Designing a nanobody against ComFB

The surface of ComFB covered by this binder is built from helices and mixes nonpolar side chains with polar and charged ones. The target is the late competence development protein ComFB from Volucribacter, or possibly one domain of it, and the binder is a 118-residue nanobody. All structures and binding effects here come from computation, and none is an experimental finding.

Target sequence: MWLQDTIINGLSRLIVLRLQNCPPEDAVELTVKVWLEAITFKFPHLEEKLDRKRIEQAFLKLCCECERFPTPSMLIERMPPREIIALPEQEWTEQDRQKAIENIQKLQGILKKCTKATNVKR

Starting nanobody: QVQLQESGGGLVQAGGSLRLSCAASGSTSDIIIYGWYRQAPGKEREFVAAIFVIGYTSYADSVKGRFTISRDNAKNTVYLQMNSLKPEDTAVYYCAVQTLFSITFNYWGQGTQVTVSS

Structure prediction before any mutation:
């Protein structure tokens, strides 16, 4: 399930940061379940093509902004709006993968320079 | 900077087993996923298995039930136990990691050859 995998990836990033109130190891499975339930309750109609990147971006913002382990509502607040998809579903080419890698590397440069949310107003 | 070293590859008969190891060194504290990929001659590199540092695992459908990924937290080492090997498992196997500041696998080992004879 794409949403659970996206949440697991995002929580792995937050846990590696060793933030205050980080869940103990034996509570991680419950934390994943609670986050999945909260997000699906708020957004019952998420679609991978429209929403995976929105959620990924929100987790990266949390990594830059939080000093304490965040709540699901803090993720939701940081989700950008959906992008308009103009083309039908297509398989990724190697050129598409390289472009995606370049865009991700550009975003990582922005996040590396991020000291707090004040520099990301746009 | 993360360096990855695979070991444990070799030649094995169909139905046999191998265990691959991947030792990570360098700046390992921000690794969030260890993964195994493979590439057969003339084919695209494909996902095999992954383990998140929070304990979750994922497997390609072609290897479920036969392969097991595990991690030794104390040694920054990940393992791939490969059982019931088939000739179609023949490939170069690559260890890879994803770190905190990447949303893709951004460090790769040099690979280890696995050859399964019929």
């Amino acid at each position: 399930m794409w949403l659970q995998d996206t949440i697991i990836n995002g929580l792995s990033r937050l846990i590696v940061l060793r933030l205050q109130n980080c869940p103990p190891e034996d509570a991680v499975e419950l934390t994943v379940k609670v986050w999945l339930e909260a997000i699906t309750f708020k957004f019952p109609h998420l679609e991978e093509k429209l929403d995976r990147k929105r959620i990924e971006q929100a987790f990266l913002k949390l990594c830059c902004e939080c000093e304490r382990f965040p709540t699901p509502s803090m993720l939701i607040e940081r989700m950008p709006p959906r992008e308009i998809i103009a083309l039908p579903e297509q398989e990724w080419t190697e050129q598409d993968r390289q472009k995606a890698i370049e865009n991700i590397q550009k975003l990582q440069g922005i996040l590396k320079k991020c000291t707090k949310a004040t520099n990301v107003k746009r | 900077q993360v360096q990855l070293q695979e070991s444990g590859g070799g030649l094995v008969q169909a139905g046999g087993s191998l265990r691959l190891s991947c030792a990570a060194s360098g700046s390992t504290s921000d690794i969030i996923i260890y993964g195994w990929y493979r590439q057969a001659p003339g084919k695209e590199r494909e996902f095999v298995a992954a383990i998140f540092v929070i304990g979750y695992t994922s497997y390609a459908d072609s290897v479920k039930g036969r392969f097991t990924i595990s991690r030794d937290n104390a040694k920054n080492t990940v393992y791939l136990q490969m059982n019931s090997l088939k000739p179609e498992d023949t490939a170069v196997y690559y260890c890879a990691v994803q770190t905190l500041f990447s949303i893709t696998f951004n460090y790769w080992g040099q690979g280890t050859q696995v050859t399964v004879s019929s």

Residues are numbered sequentially along each chain, without an antibody numbering scheme. Every swap is in the nanobody, and each variant is compared with the parent sequence, meaning the best design so far.

We begin with I54->N in CDR2, where the isoleucine packs against target I8, S12, I15 and V28. Computed binding goes down sharply, and the variant has no reliable pose. The patch is mostly nonpolar, so an amide probably gives up water there without finding good partners in return.

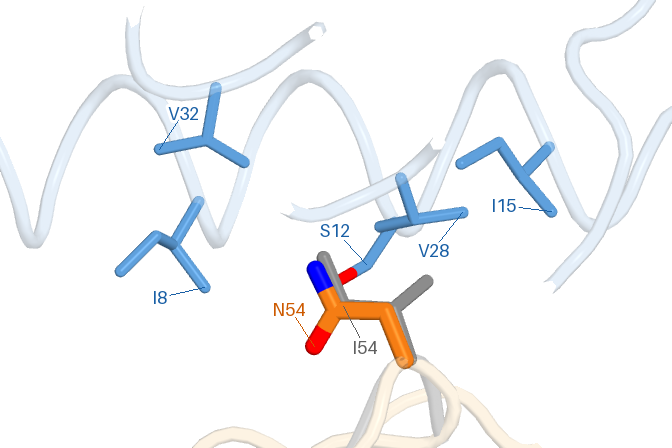
I54->N overlaid on the parent's pose near target I8, S12, I15 and V28, with the old side chain gray, the new one orange and target residues blue. Each close-up shows one of several predicted models, with close polar atoms joined by dashes; the description keeps to bonds found in a majority of the models.

Y56->P replaces a CDR2 tyrosine that lies against target I8 and V32. The variant ranks far lower and cannot be placed with confidence. Proline lacks the broad aromatic face and restricts the backbone, and either could be responsible.

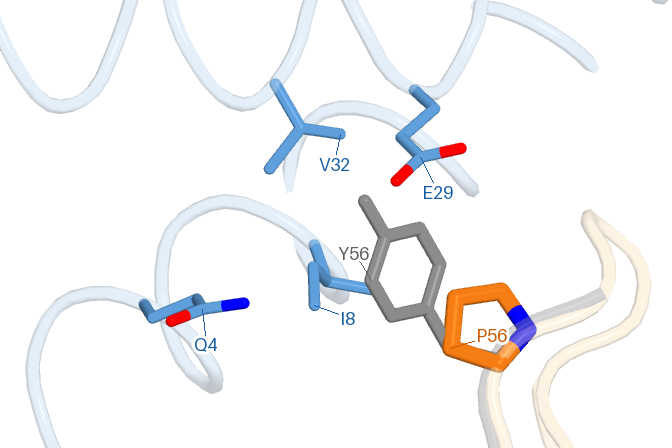
Y56->P with target I8, E29 and V32.

In CDR1, I32->Q changes a residue that rests on target S12, R13 and V16. Computed binding drops steeply, leaving no trustworthy pose. A compact, branched hydrocarbon may fit this spot in a way that a longer, polar side chain cannot.

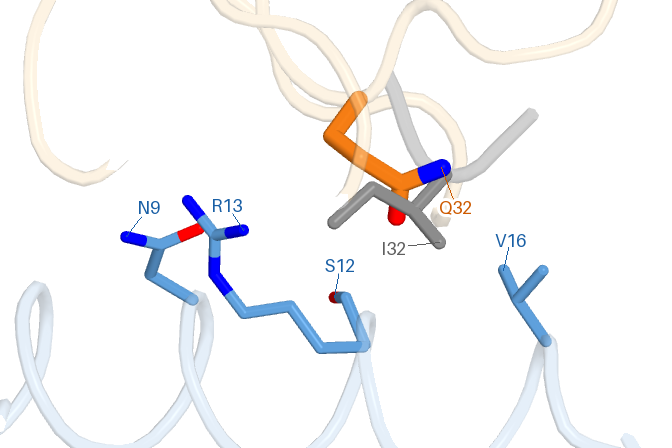
I32->Q with target S12, R13 and V16.

Q98->L/S102->R/I103->G/F105->Y alters CDR3. In the parent sequence, Q98 hydrogen-bonds to target N9, the S102 backbone bonds to R13, I103 grazes R13 and L60, and F105 has no steady contact. The combination ranks far lower, with no dependable pose. Losing an amide, adding positive charge near target R13 and loosening the loop with glycine are all plausible costs, but no single swap can be blamed.

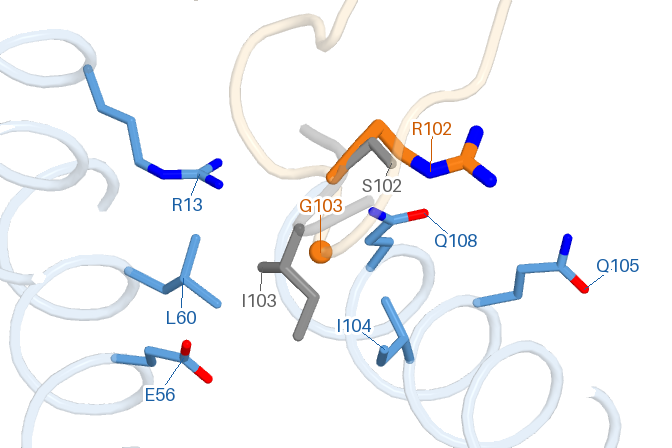
I103->G and S102->R overlaid on the parent's pose near target R13, E56 and L60.

S102->E changes only the serine whose backbone bonds to target R13. Computed binding holds about level. Glutamate keeps that bond, as expected of a main-chain interaction. Elsewhere, binder F101 gains contact with target C63 while Q98 loses its bond to N9. The parent sequence stays.

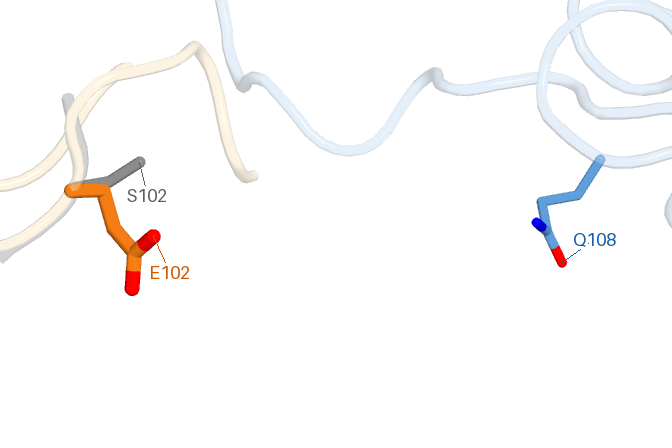
S102->E with target Q108.

With Y56->R, the ring on target I8 and V32 gives way to a long, positively charged side chain. This ranks far lower, and no convincing pose emerges. The charged group is likely a poor cover for two nonpolar residues.

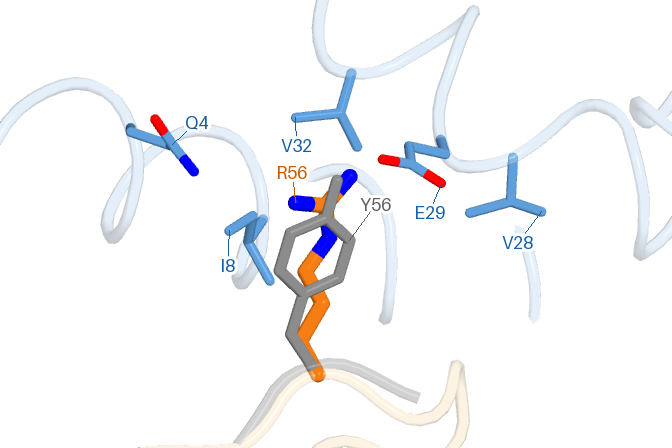
Y56->R overlaid on the parent's pose near target I8, E29 and V32.

I32->Y puts an aromatic ring where isoleucine meets target S12, R13 and V16. Computed binding falls a long way, and the pose is uncertain. The ring may be too large for a position so close to the target helix.

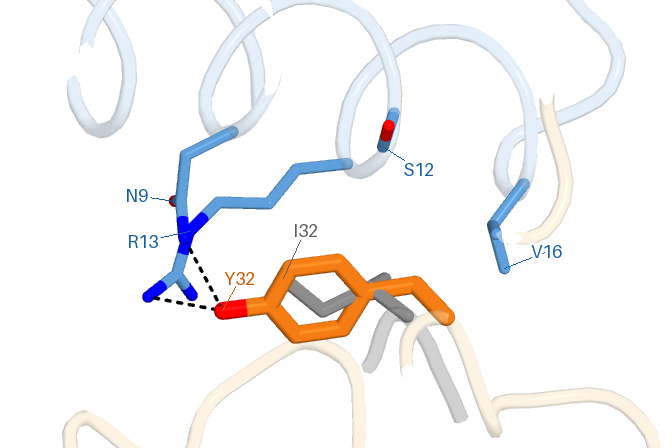
I32->Y with target S12, R13 and V16.

S58->Y concerns a CDR2 serine with no steady target contact. Computed binding goes up. The tyrosine both packs against target D5 and hydrogen-bonds to it, the pose shifts, and binder F101 picks up contact with C63. Tyrosine's length and hydroxyl probably let it engage a residue beyond the reach of serine, although the shift may also contribute. This variant becomes the parent sequence.

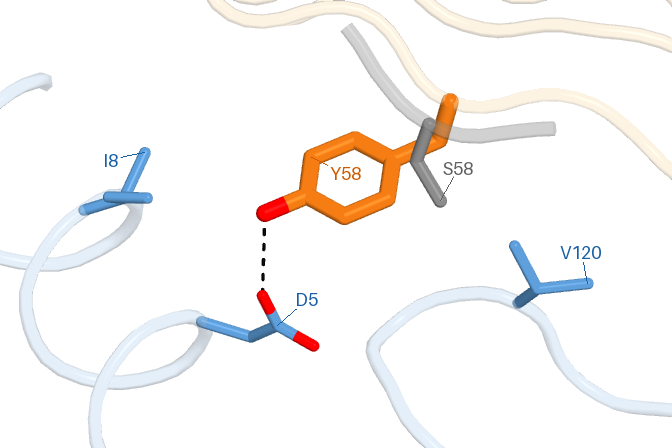
S58->Y with target D5 and I8.

F101->W enlarges a CDR3 ring that now sits on target C63 and C64. The variant ranks higher. Tryptophan keeps both cysteines and adds target L60, L111, C114 and T115, so the likely gain is wider coverage of a largely nonpolar patch. Binder Q98 loses its bond to N9, a loss the design appears able to afford. W101 joins Y58 in the parent sequence.

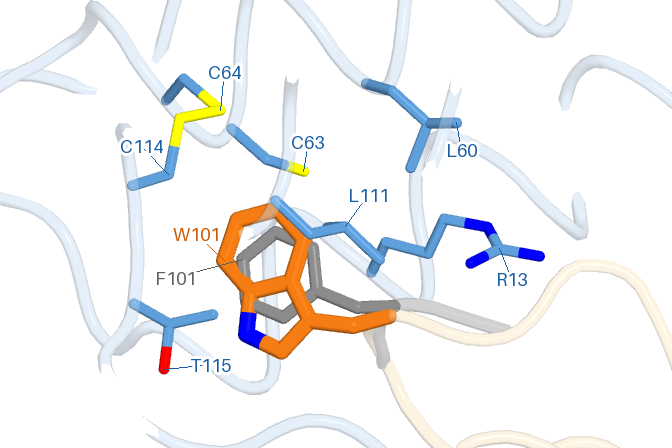
F101->W near target L60, C63, C64, L111, C114 and T115, with the old binder overlaid on the new pose.

N106->Y changes a CDR3 asparagine that makes no steady contact with the target. Computed binding goes down by a large margin. The tyrosine finds no steady partner either, while binder W101 loses target T115 and Q98 regains its bond to N9. These small changes do not explain so large a drop.

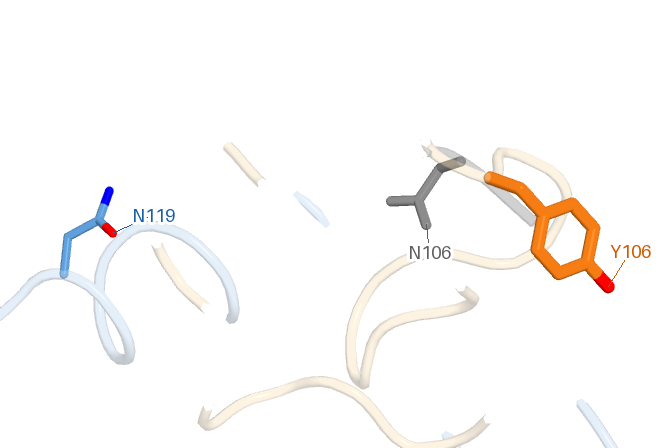
N106->Y with target N119.

N106->F tries a ring without a hydroxyl at the same noncontacting position. It ranks far lower, this time without a credible pose. Taken together, the two aromatic swaps suggest that asparagine supports the loop's shape or that a ring crowds it, though the contacts establish neither.

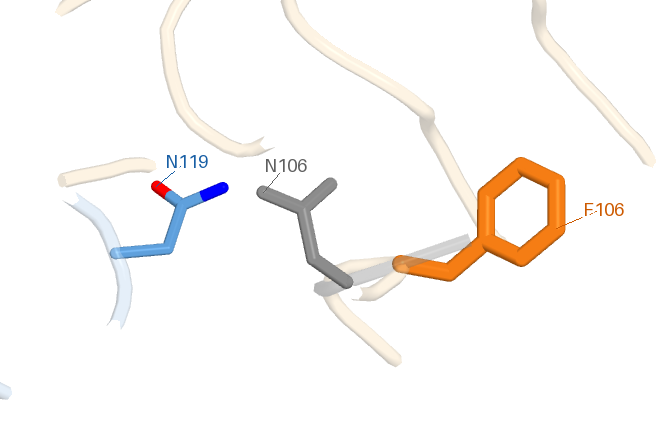
N106->F overlaid on the parent's pose near target N119.

T28->I/F52->Y/L100->I/I103->L spans all three CDRs. Beforehand, T28 has no steady contact, and F52 packs on target I8 and N9. L100 lies against target R13, V16 and L17, with a backbone bond to R13, and I103 only brushes R13, L60 and L107. Computed binding goes up with this set.

I28 still has no steady contact. Y52 keeps the old packing, adds target S12 and hydrogen-bonds to N9. I100 retains V16, L17 and the backbone bond but no longer packs on R13, and L103 settles against E56 and L60. Elsewhere, binder Q98 bonds to both N9 and R13, the T99 backbone bonds to R13, and I54 loses I8. The richer hydrogen bonding and firmer packing at 103 may account for the gain, but no swap is isolated. All four enter the parent sequence.

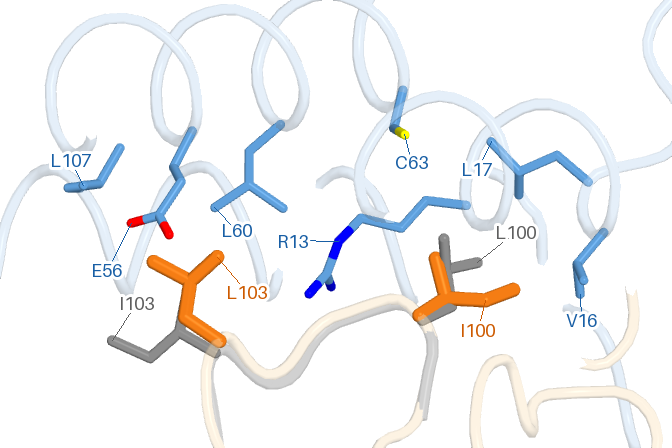
L100->I and I103->L with target R13, V16, L17, E56 and L60.

Y56->K places lysine where the ring covers target I8 and V32. The result ranks lower. Lysine still touches I8 but loses V32, suggesting that a slender, charged chain cannot replace the ring's nonpolar surface.

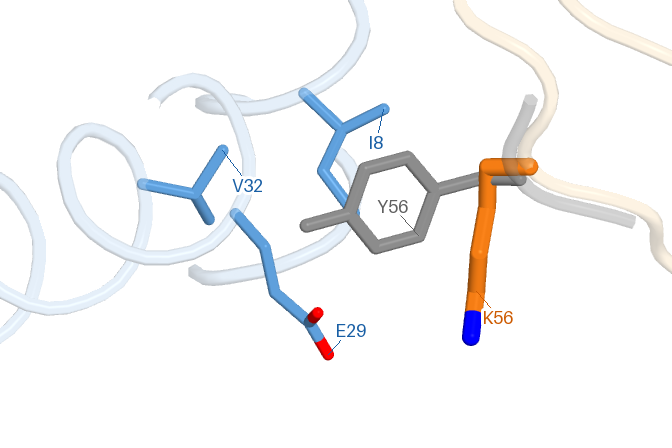
Y56->K with target I8, E29 and V32.

I32->L exchanges the isoleucine on target S12, R13 and V16 for its isomer. Computed binding goes down heavily. Leucine keeps S12 and R13 but misses V16, and other contacts go too: binder I54 with V28, Y56 with V32 and Q98 with N9. Since glutamine and tyrosine also rank far lower here, isoleucine's particular shape, branched next to the backbone, seems to help seat the whole binder.

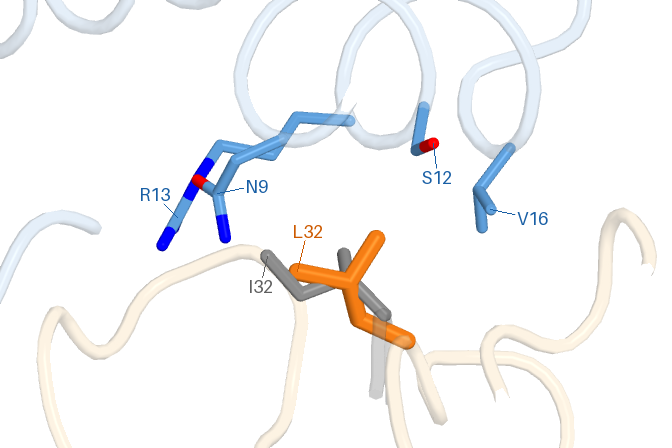
I32->L with target S12, R13 and V16.

Y58->E replaces the tyrosine that packs on target D5 and hydrogen-bonds to it. This variant ranks lower. Glutamate brings a negative charge close to the aspartate, so repulsion probably adds to the cost of losing the ring. Binder Y52 also loses its N9 bond and S12 contact, and Q98 its bond to R13.

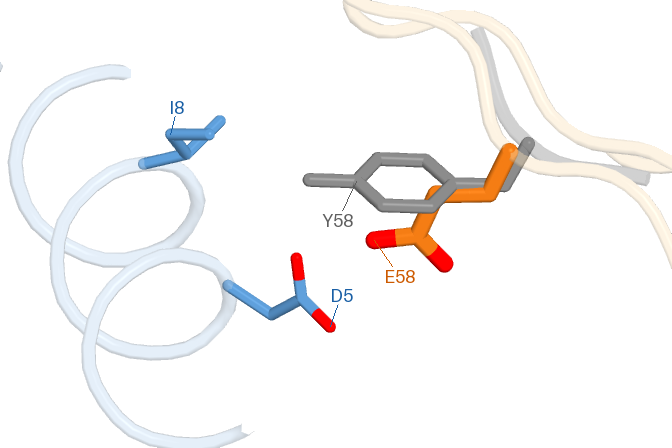
Y58->E with target D5 and I8.

D30->S, in CDR1, changes an aspartate that only skims target V16. Computed binding is essentially unchanged. Serine makes no steady contact, consistent with a peripheral position that contributes little, and the parent sequence keeps D30.

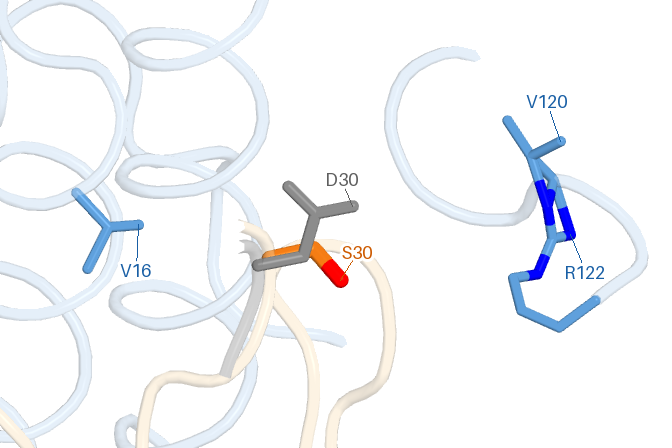
D30->S with target V16, V120 and R122.

Y56->F removes the hydroxyl from the ring lying on target I8 and V32. The two designs rank about the same. Phenylalanine keeps both contacts and also touches V28 and E29, with no clear benefit. Set beside proline, arginine and lysine, this suggests that the ring matters and the hydroxyl is dispensable. Y56 is retained.

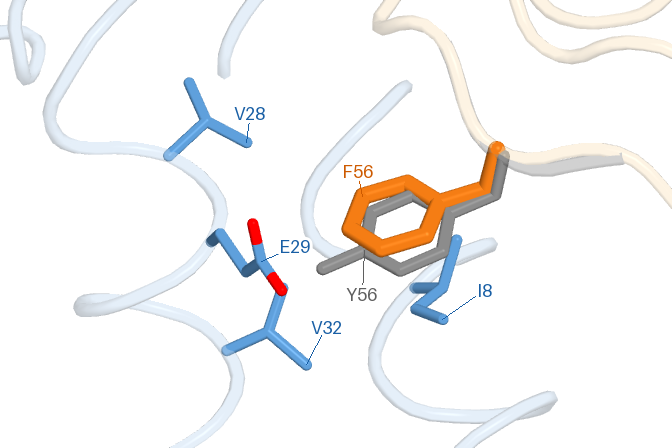
Y56->F with target I8, V28, E29 and V32.

The best design overall carries T28->I/F52->Y/S58->Y/L100->I/F101->W/I103->L. It ranks far higher than the starting nanobody, and its interface is predicted with confidence.

Final nanobody: QVQLQESGGGLVQAGGSLRLSCAASGSISDIIIYGWYRQAPGKEREFVAAIYVIGYTYYADSVKGRFTISRDNAKNTVYLQMNSLKPEDTAVYYCAVQTIWSLTFNYWGQGTQVTVSS

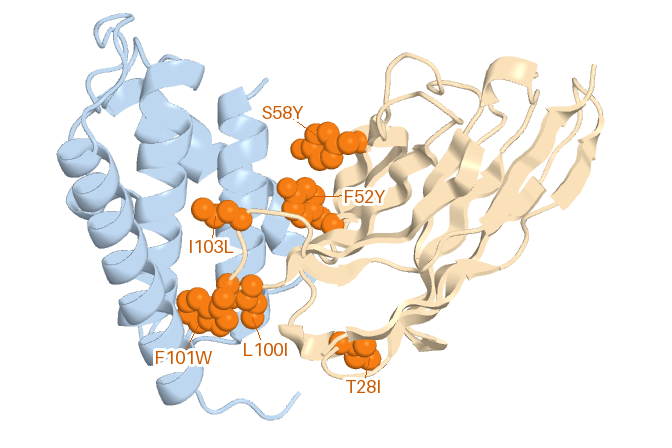
The final complex, with the target pale blue, the binder pale orange and side chains that differ from the start as orange spheres.

Against this target, the predictions favor closely fitted nonpolar side chains along the first helix and its neighbor. Binder position 32 needs isoleucine against target S12, R13 and V16. Position 54 suits a nonpolar residue on I15 and V28, and position 56 an aromatic ring over I8 and V32. On the CDR3 side, tryptophan is preferred at 101, where it finally rests on target C63, C64 and C114.

Hydrogen bonds complete the modelled interface. Tyrosine at binder position 58 engages target D5, Y52 bonds to N9, Q98 bonds to N9 and R13, and the backbones of 99, 100 and 102 hold R13. Y52, I100 on target V16 and L17, and L103 on E56 and L60 have support only as part of a group with I28.

The predictions argue against asparagine at binder position 54, proline or positive charge at 56, negative charge at 58 beside target D5, and aromatic rings at 106. They also disfavor every replacement tried for I32, even one as similar as leucine.